Client: How does a binder cover a site where greasy side chains lie among acidic ones, when burying the first sort is favorable and stripping water from the second is costly? My target is a YkuS family protein from Sulfobacillus, and I have a 94-residue minibinder.

Target sequence: MTPKTIAVEDQLSPFEKALVDAGFRVIPLTEEALSQAQAIVVQGTDIHFLGMEDPMTLAPVINADGRTPADVVHEVERRLLRE

Starting binder: SPLSKKEIDRYARAFMSALAKAREKGREDELKKILGEIRRLAKSQGMSDKAIDGYEQIITELFRSKRSPKTFEILMLGTMLSLLAAAARAAAAQ

Predicted structure:
């Protein structure tokens, strides 16, 4: 199976490592990532993207703030394994 | 007529740039002006006010967030692209 691609904001290295260990392809958060990523991990904001699952909308944005790397991995898995 | 892919990219980048400049200066009055321009364009394509309200909430939340300029610009660009793609889909459905 092709691994899902997760874009991660800079300076979130423990989260990057945990996502790689869980089998995800991790890329930096760049403009190019907007077309490639199936989920985006950032720090500091719960942005209200949850109802926007349209294929042409921004990928789910997951806030790492206040969560462990394992918690974030589980949330990413939850969001993406509904396929 | 529905916005083309090139027009979507051009408008999305223009709106993101204007919002980034307004945010850098803390200009909430400029935010409101830009939101009005976004609504006018989206409605011209046939988007409902309810759909636009949802995007405006996201834009406003991003504008007020404490994020690096780089992260803000990327997330706002994604939001603008999503909004304008939805607008183009609304136009195509007419």
């Amino acid at each position: 199976m092709t691994p899902k691609t997760i874009a991660v904001e800079d300076q979130l290295s423990p989260f990057e490592k945990a996502l790689v260990d869980a089998g995800f392809r991790v890329i930096p958060l760049t403009e190019e990532a907007l077309s490639q990523a199936q989920a985006i991990v950032v720090q500091g904001t719960d942005i209200h993207f949850l109802g926007m699952e349209d294929p042409m909308t921004l990928a789910p944005v997951i806030n790492a703030d206040g969560r462990t790397p394992a918690d974030v991995v589980h949330e990413v898995e939850r969001r993406l394994l509904r396929e | 007529s529905p916005l083309s892919k090139k027009e979507i990219d051009r408008y999305a980048r223009a709106f993101m740039s204007a919002l980034a400049k307004a945010r850098e200066k803390g200009r909430e009055d400029e935010l409101k002006k830009i939101l009005g321009e976004i609504r006018r364009l989206a409605k011209s394509q046939g988007m409902s006010d309810k759909a636009i309200d949802g995007y405006e909430q996201i834009i406003t939340e991003l504008f007020r967030s404490k994020r690096s300029p780089k992260t803000f610009e990327i997330l706002m660009l994604g939001t603008m692209l999503s909004l304008l793609a939805a607008a183009a889909r609304a136009a195509a459905a007419q």

Consultant: All the structures and effects on binding that I describe are computed, with nothing measured. At the start, the binder's fourth helix makes much of the contact. Its Ile74 and Leu77 meet the target around Leu34, Thr71 hydrogen-bonds to target Glu9, and Lys70 and Arg89 pair with target Asp10 and Asp54. From the first helix, Arg13 pairs with target Glu31. Every replacement is in the binder, and each mutant is made from the running best and compared with it.

Client: Is binding preserved, improved or reduced following L75T with R89P?

Consultant: Greatly reduced, the prediction says, so the starting design stays. Binder Leu75 lightly brushed target Ile40, Val42, Ile47 and Leu58, while Arg89 paired with Asp54 and lay against Met56. The mutant finds no reliable placement. Threonine brings a hydroxyl to a greasy patch, and proline removes a charge and can break a helix; either could be responsible.

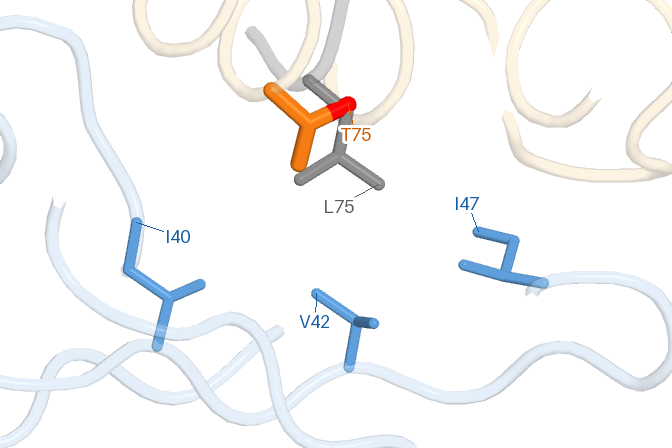
Close-up of L75T with target Ile40, Val42 and Ile47, showing the old side chain in gray, the new one in orange and target residues in blue. The close-ups each come from a single predicted structure, whose polar contacts are dashed; some don't hold up in repeat predictions, and the text doesn't count them.

Client: Is I74R worth synthesizing if my goal is tighter binding?

Consultant: No, it is predicted to bind far worse. Binder Ile74 nestled against target Leu29, Thr30 and Leu34, and with arginine the complex has no dependable arrangement. I infer that this largely nonpolar spot accommodates a long, charged side chain poorly.

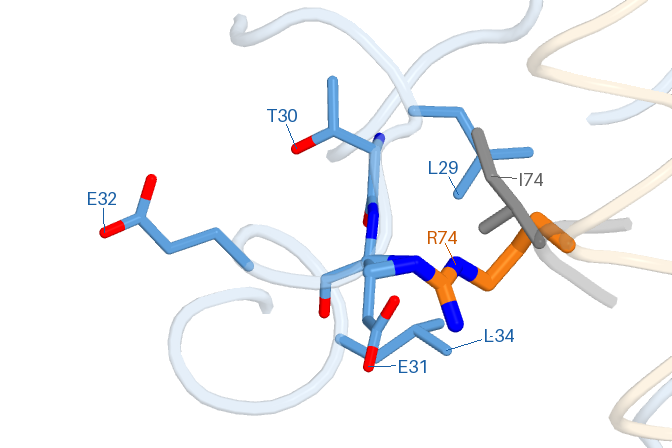
Close-up of I74R with target Leu29, Thr30, Glu31, Glu32 and Leu34.

Client: What would you expect E61D with L75V to do to binding strength, if anything?

Consultant: Probably weaken it. Binder Glu61, in the third helix, grazed target Asp46, Ile47 and His48; the shorter aspartate grazes only Ile47. Val75 rests against target Met52 instead of the patch leucine brushed, and binder Arg67 gains contact with target Gly44. Lost reach could matter at either shortened position, so I keep neither.

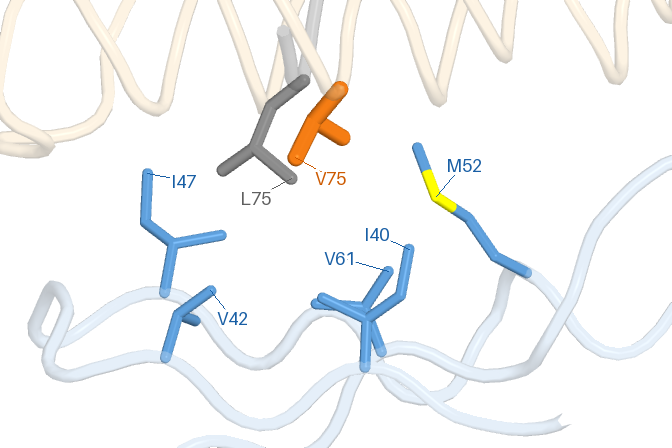
Close-up of L75V with target Ile40, Val42, Ile47, Met52 and Val61.

Client: Would ordering Y11L give me a better binder?

Consultant: No, an equivalent one by prediction, so Tyr11 stays. Neither residue at this first-helix position keeps steady contact with the target. Binder Tyr55 loses its contact with target Met52, at no evident net cost.

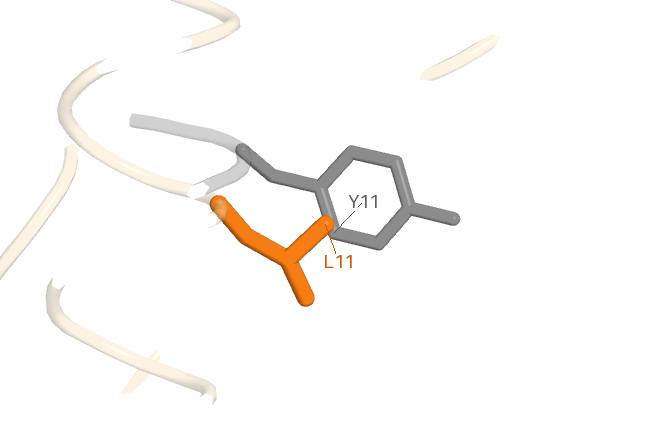
Close-up of Y11L, with no target residue near enough to draw.

Client: Does T79V sacrifice binding strength?

Consultant: No, predicted strength improves, and this becomes the running best. Binder Thr79, in the fourth helix, skimmed target Phe49 and Leu58; valine skims Met56 and Leu58. Swapping a hydroxyl for a methyl keeps the shape and plausibly suits these oily neighbors. The gain comes although binder Ser82 loses contact with target Thr57 and the salt bridge from Arg89 to target Asp54 opens.

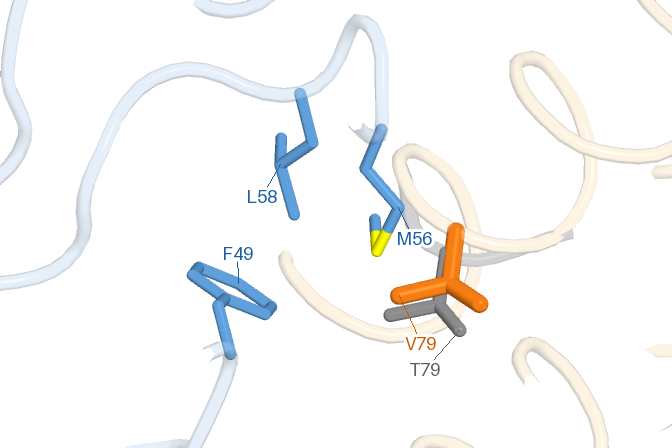
Close-up of T79V with target Phe49, Met56 and Leu58.

Client: Is I74Q worse at binding the target than the running best?

Consultant: Yes, it is predicted to be far worse. Isoleucine's fit against target Leu29, Thr30 and Leu34 gives way to a complex with no trustworthy placement. Glutamine is neutral, so charge alone would not explain both results here. Loss of a branched, hydrophobic side chain would.

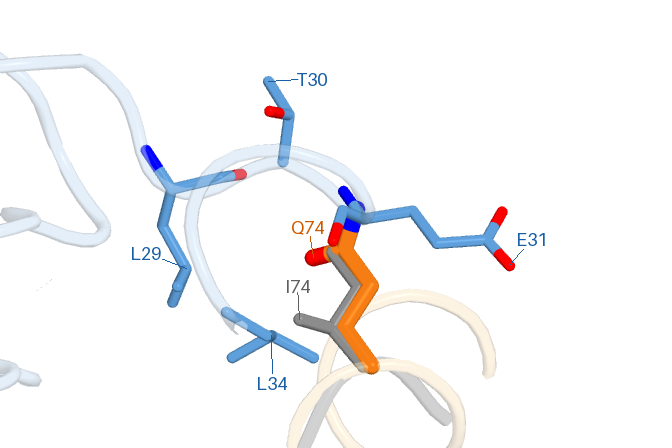
Close-up of I74Q with target Leu29, Thr30, Glu31 and Leu34.

Client: Does L77M preserve, improve or reduce binding?

Consultant: It sharply reduces predicted binding. Binder Leu77 lay against both Glu31 and Leu34 in a target helix, whereas methionine keeps only Leu34. Both side chains are hydrophobic, so leucine's forked shape may matter, though that small contact change hardly explains so large a drop.

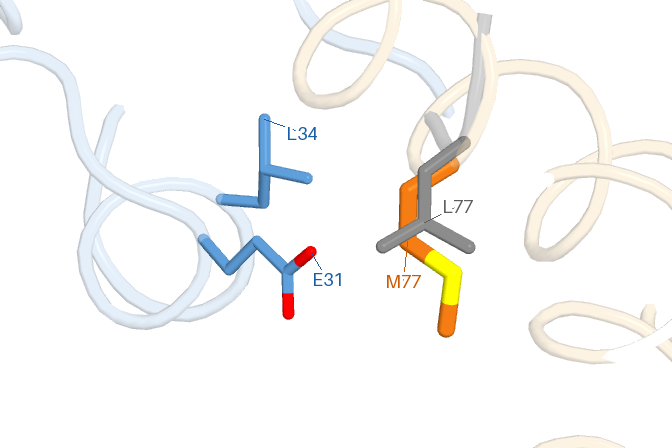
Close-up of L77M with target Glu31 and Leu34.

Client: For tighter binding, is L75M worth making?

Consultant: No, it is expected to bind worse. In the running best, binder Leu75 sits against target Ile40. Methionine only brushes Val42, Met52 and Val61, the binder shifts, and its Ile58 comes away from target Phe49. The longer, flexible chain seems to seat the helix differently.

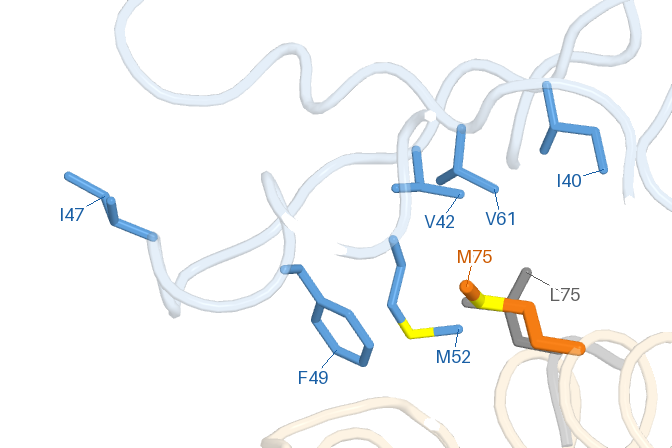
Close-up of L75M with target Ile40, Val42, Ile47, Phe49, Met52 and Val61.

Client: What do you expect L75Y to do to binding strength?

Consultant: Probably weaken it greatly. Where leucine met Ile40 on a target strand, tyrosine leaves no credible bound arrangement. A rigid ring tipped with a hydroxyl may be too bulky or too polar for this space.

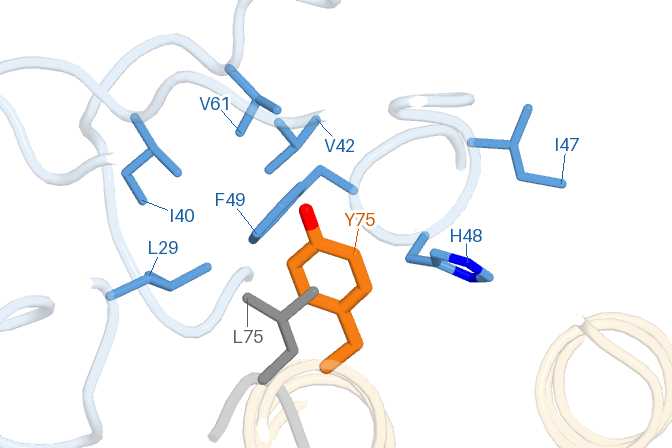
Close-up of L75Y with target Leu29, Ile40, Val42, Ile47, His48, Phe49 and Val61.

Client: Would L77V give me a better binder than I have now?

Consultant: No, a worse one in the prediction, though the drop is smaller than with methionine. Valine keeps target Glu31 but loses Leu34, the reverse of methionine. Leucine appears to have the length and shape to span both, so it stays.

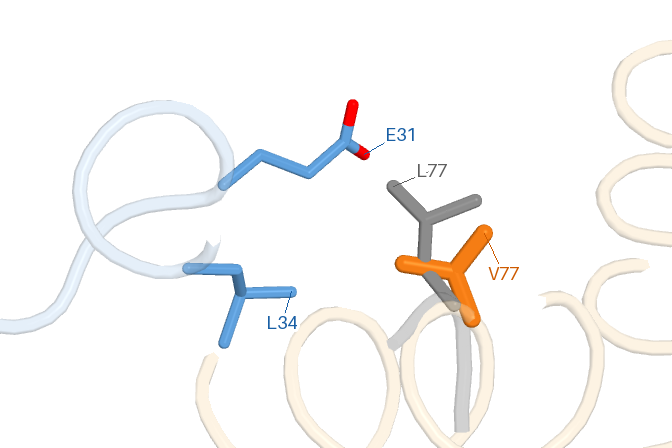
Close-up of L77V with target Glu31 and Leu34.

Client: Does M16Q with R67V sacrifice binding strength?

Consultant: No, computed strength improves greatly, and both enter the running best. Binder Arg67, in the loop before the fourth helix, hydrogen-bonded to the backbone of target Thr45; valine instead fits against Gly44 and Thr45. Binder Leu75 gains target Val61, while Leu62 loses target Ile47. Neither Met16 nor Gln16 makes steady contact with the target. A compact side chain hugging the target's loop is a plausible explanation, but neither replacement is tested alone, so I cannot divide the credit.

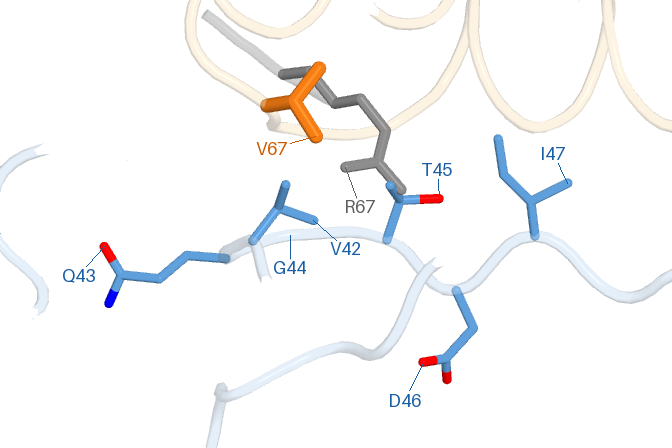
Close-up of R67V with target Val42, Gln43, Gly44, Thr45, Asp46 and Ile47.

Client: Does L75P bind worse than the running best?

Consultant: Yes, far worse in the model. Leucine reached target Ile40 and Val61, but proline holds no lasting contact. The binder shifts, and its Leu62 regains target Ile47. Proline lacks the backbone hydrogen a helix needs, so distortion probably adds to the lost hydrophobic contact.

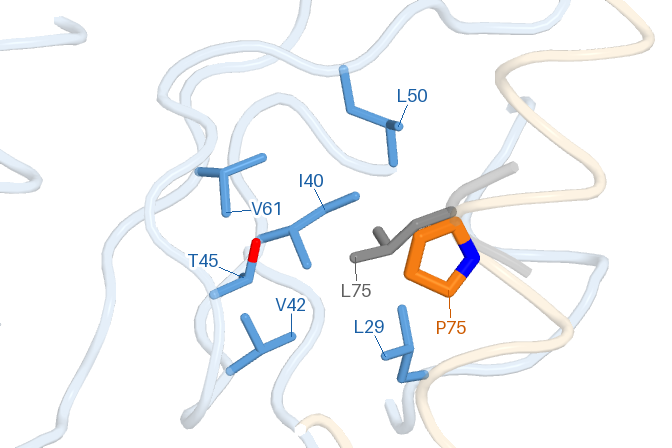
Close-up of L75P with target Leu29, Ile40, Val42, Thr45, Leu50 and Val61.

Client: Is binding preserved, improved or reduced by S48K with Y55K?

Consultant: Predicted binding is reduced, so neither is kept. Binder Tyr55, in the third helix, lay against target Met52 and Met56; lysine trades these for a salt bridge to Asp54. Loop position 48 has no steady partner before or after. Binder Leu62 gains target Ile47, and Leu75 loses Val61. The ion pair may be poor compensation for an aromatic ring against methionines, though S48K could contribute.

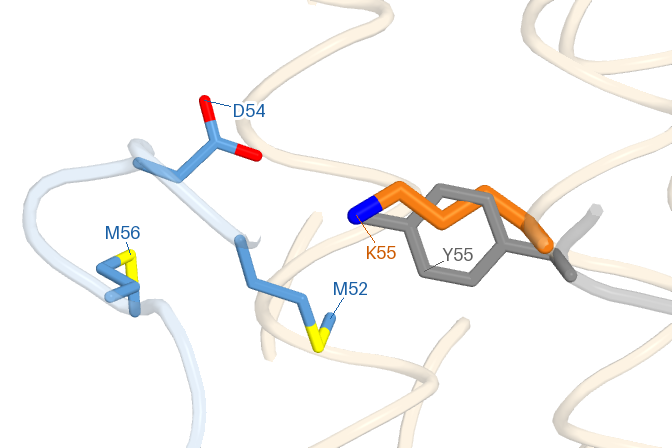
Close-up of Y55K with target Met52, Asp54 and Met56.

Client: Is R13K with K50R worth synthesizing for tighter binding?

Consultant: Probably not; predicted binding looks unchanged, and the running best stays. Binder Lys13 preserves arginine's salt bridge to target Glu31, suggesting that either positive group serves. Lys50, in the third helix, touched target Glu53, whereas Arg50 has no steady partner. Binder Leu62 picks up target Thr45.

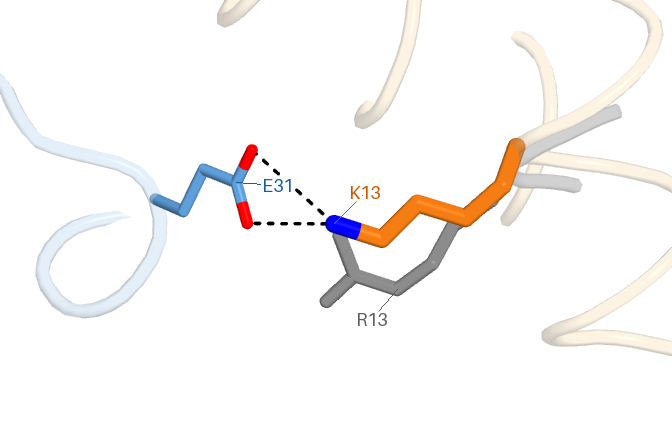
Close-up of R13K with target Glu31.

Client: What would you expect from E24A, if anything?

Consultant: Probably no change in binding, so Glu24 stays. Neither glutamate nor alanine at this spot in the binder's first helix engages the target consistently, which fits the neutral prediction.

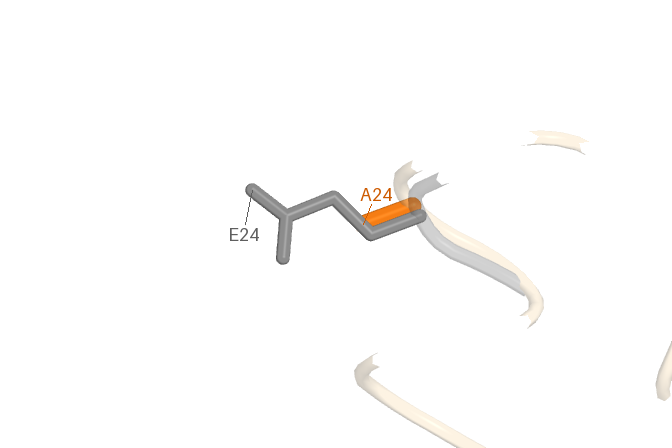
Close-up of E24A, with no target residue near enough to draw.

Client: Would ordering A86V get me a better binder?

Consultant: No, it is modelled as equivalent and is not kept. Binder Ala86, late in the fourth helix, just grazed target Asp54, and valine meets it more fully. Extra hydrocarbon beside a charged group probably offers little reward.

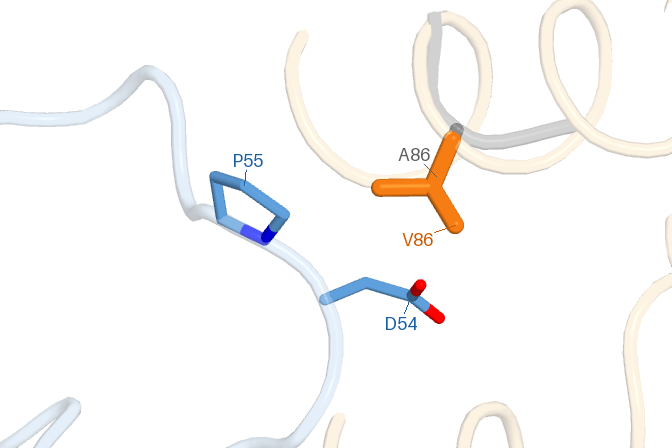
Close-up of A86V with target Asp54 and Pro55.

Client: Does L62E with L77R sacrifice binding strength?

Consultant: Yes, the predicted loss is large. Binder Leu62, in the third helix, skimmed target Thr45 and Ile47; glutamate hydrogen-bonds to Thr45 and presses against Ile47. Arg77 keeps leucine's contacts with target Glu31 and Leu34 and adds a salt bridge to Glu31. Binder Gln16 also bonds to Glu31 and Val79 gains target Phe49, but Leu75 loses Ile40. Burying charges beside greasy residues may cost more than the new bonds repay, though I cannot blame either replacement alone.

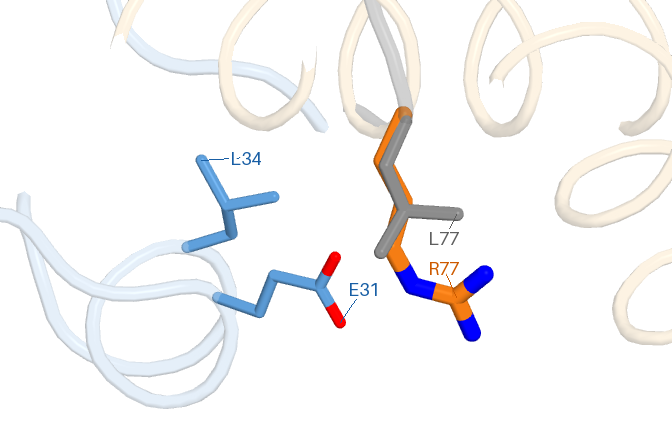
Close-up of L77R with target Glu31 and Leu34.

Client: Is R23Y worse at binding than the running best?

Consultant: No, it is predicted to be better, and it is kept. Neither arginine nor tyrosine at this first-helix position has steady contact with the target. Binder Ala86 settles against target Asp54, while Leu75 loses Val61. These contacts do not explain the gain, which may be indirect.

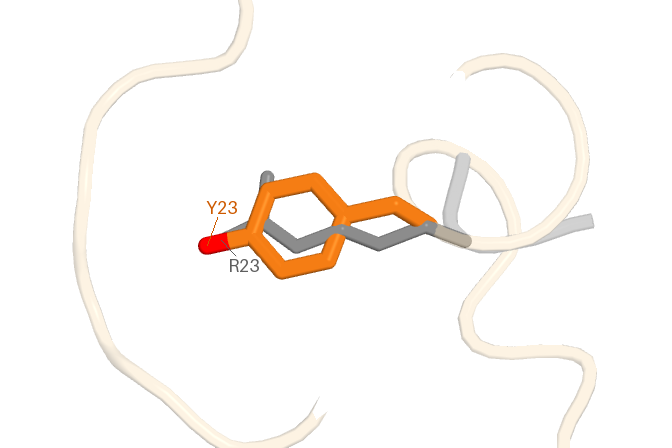
Close-up of R23Y, with no target residue near enough to draw.

Client: Which design is best overall?

Consultant: The one carrying M16Q, R23Y, R67V and T79V. It is predicted to bind far better than the start, with a confidently modelled interface.

Final binder: SPLSKKEIDRYARAFQSALAKAYEKGREDELKKILGEIRRLAKSQGMSDKAIDGYEQIITELFRSKVSPKTFEILMLGVMLSLLAAAARAAAAQ

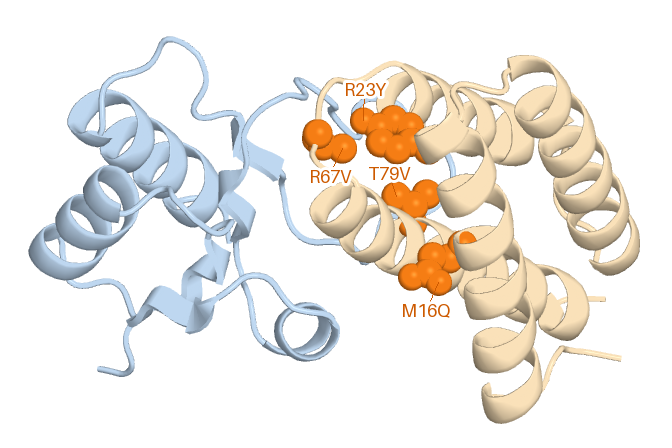
The whole final complex, with the target pale blue, the binder pale orange and side chains that differ from the start as orange spheres.

Client: What does this target want from a binder?

Consultant: The predictions favor well-fitted aliphatic side chains along the binder's fourth helix: Ile74 against target Leu29, Thr30 and Leu34, Leu75 against Ile40, Leu77 across Glu31 and Leu34, and Val79 by Met56. Binder Val67 against target Gly44 and Thr45 belongs to the favored design, though its benefit is inseparable from that of Gln16. Binder Tyr55 and Ile58 cover target Met52, Met56 and Phe49.

Around these, the final model matches the target's acids with polar partners: a positive residue at binder position 13 for Glu31, Lys70 for Asp10, Arg89 once more for Asp54, and hydrogen bonds from Thr71 to Glu9 and Ser48 to Glu53. Most of these pairings are not tested individually.

The predictions argue against polar residues at binder position 74, against proline or an aromatic ring at 75, and against even mild changes of shape at 75 and 77. They also discourage giving up hydrophobic side chains for charged ones, since both mutants that gain a salt bridge that way fare worse.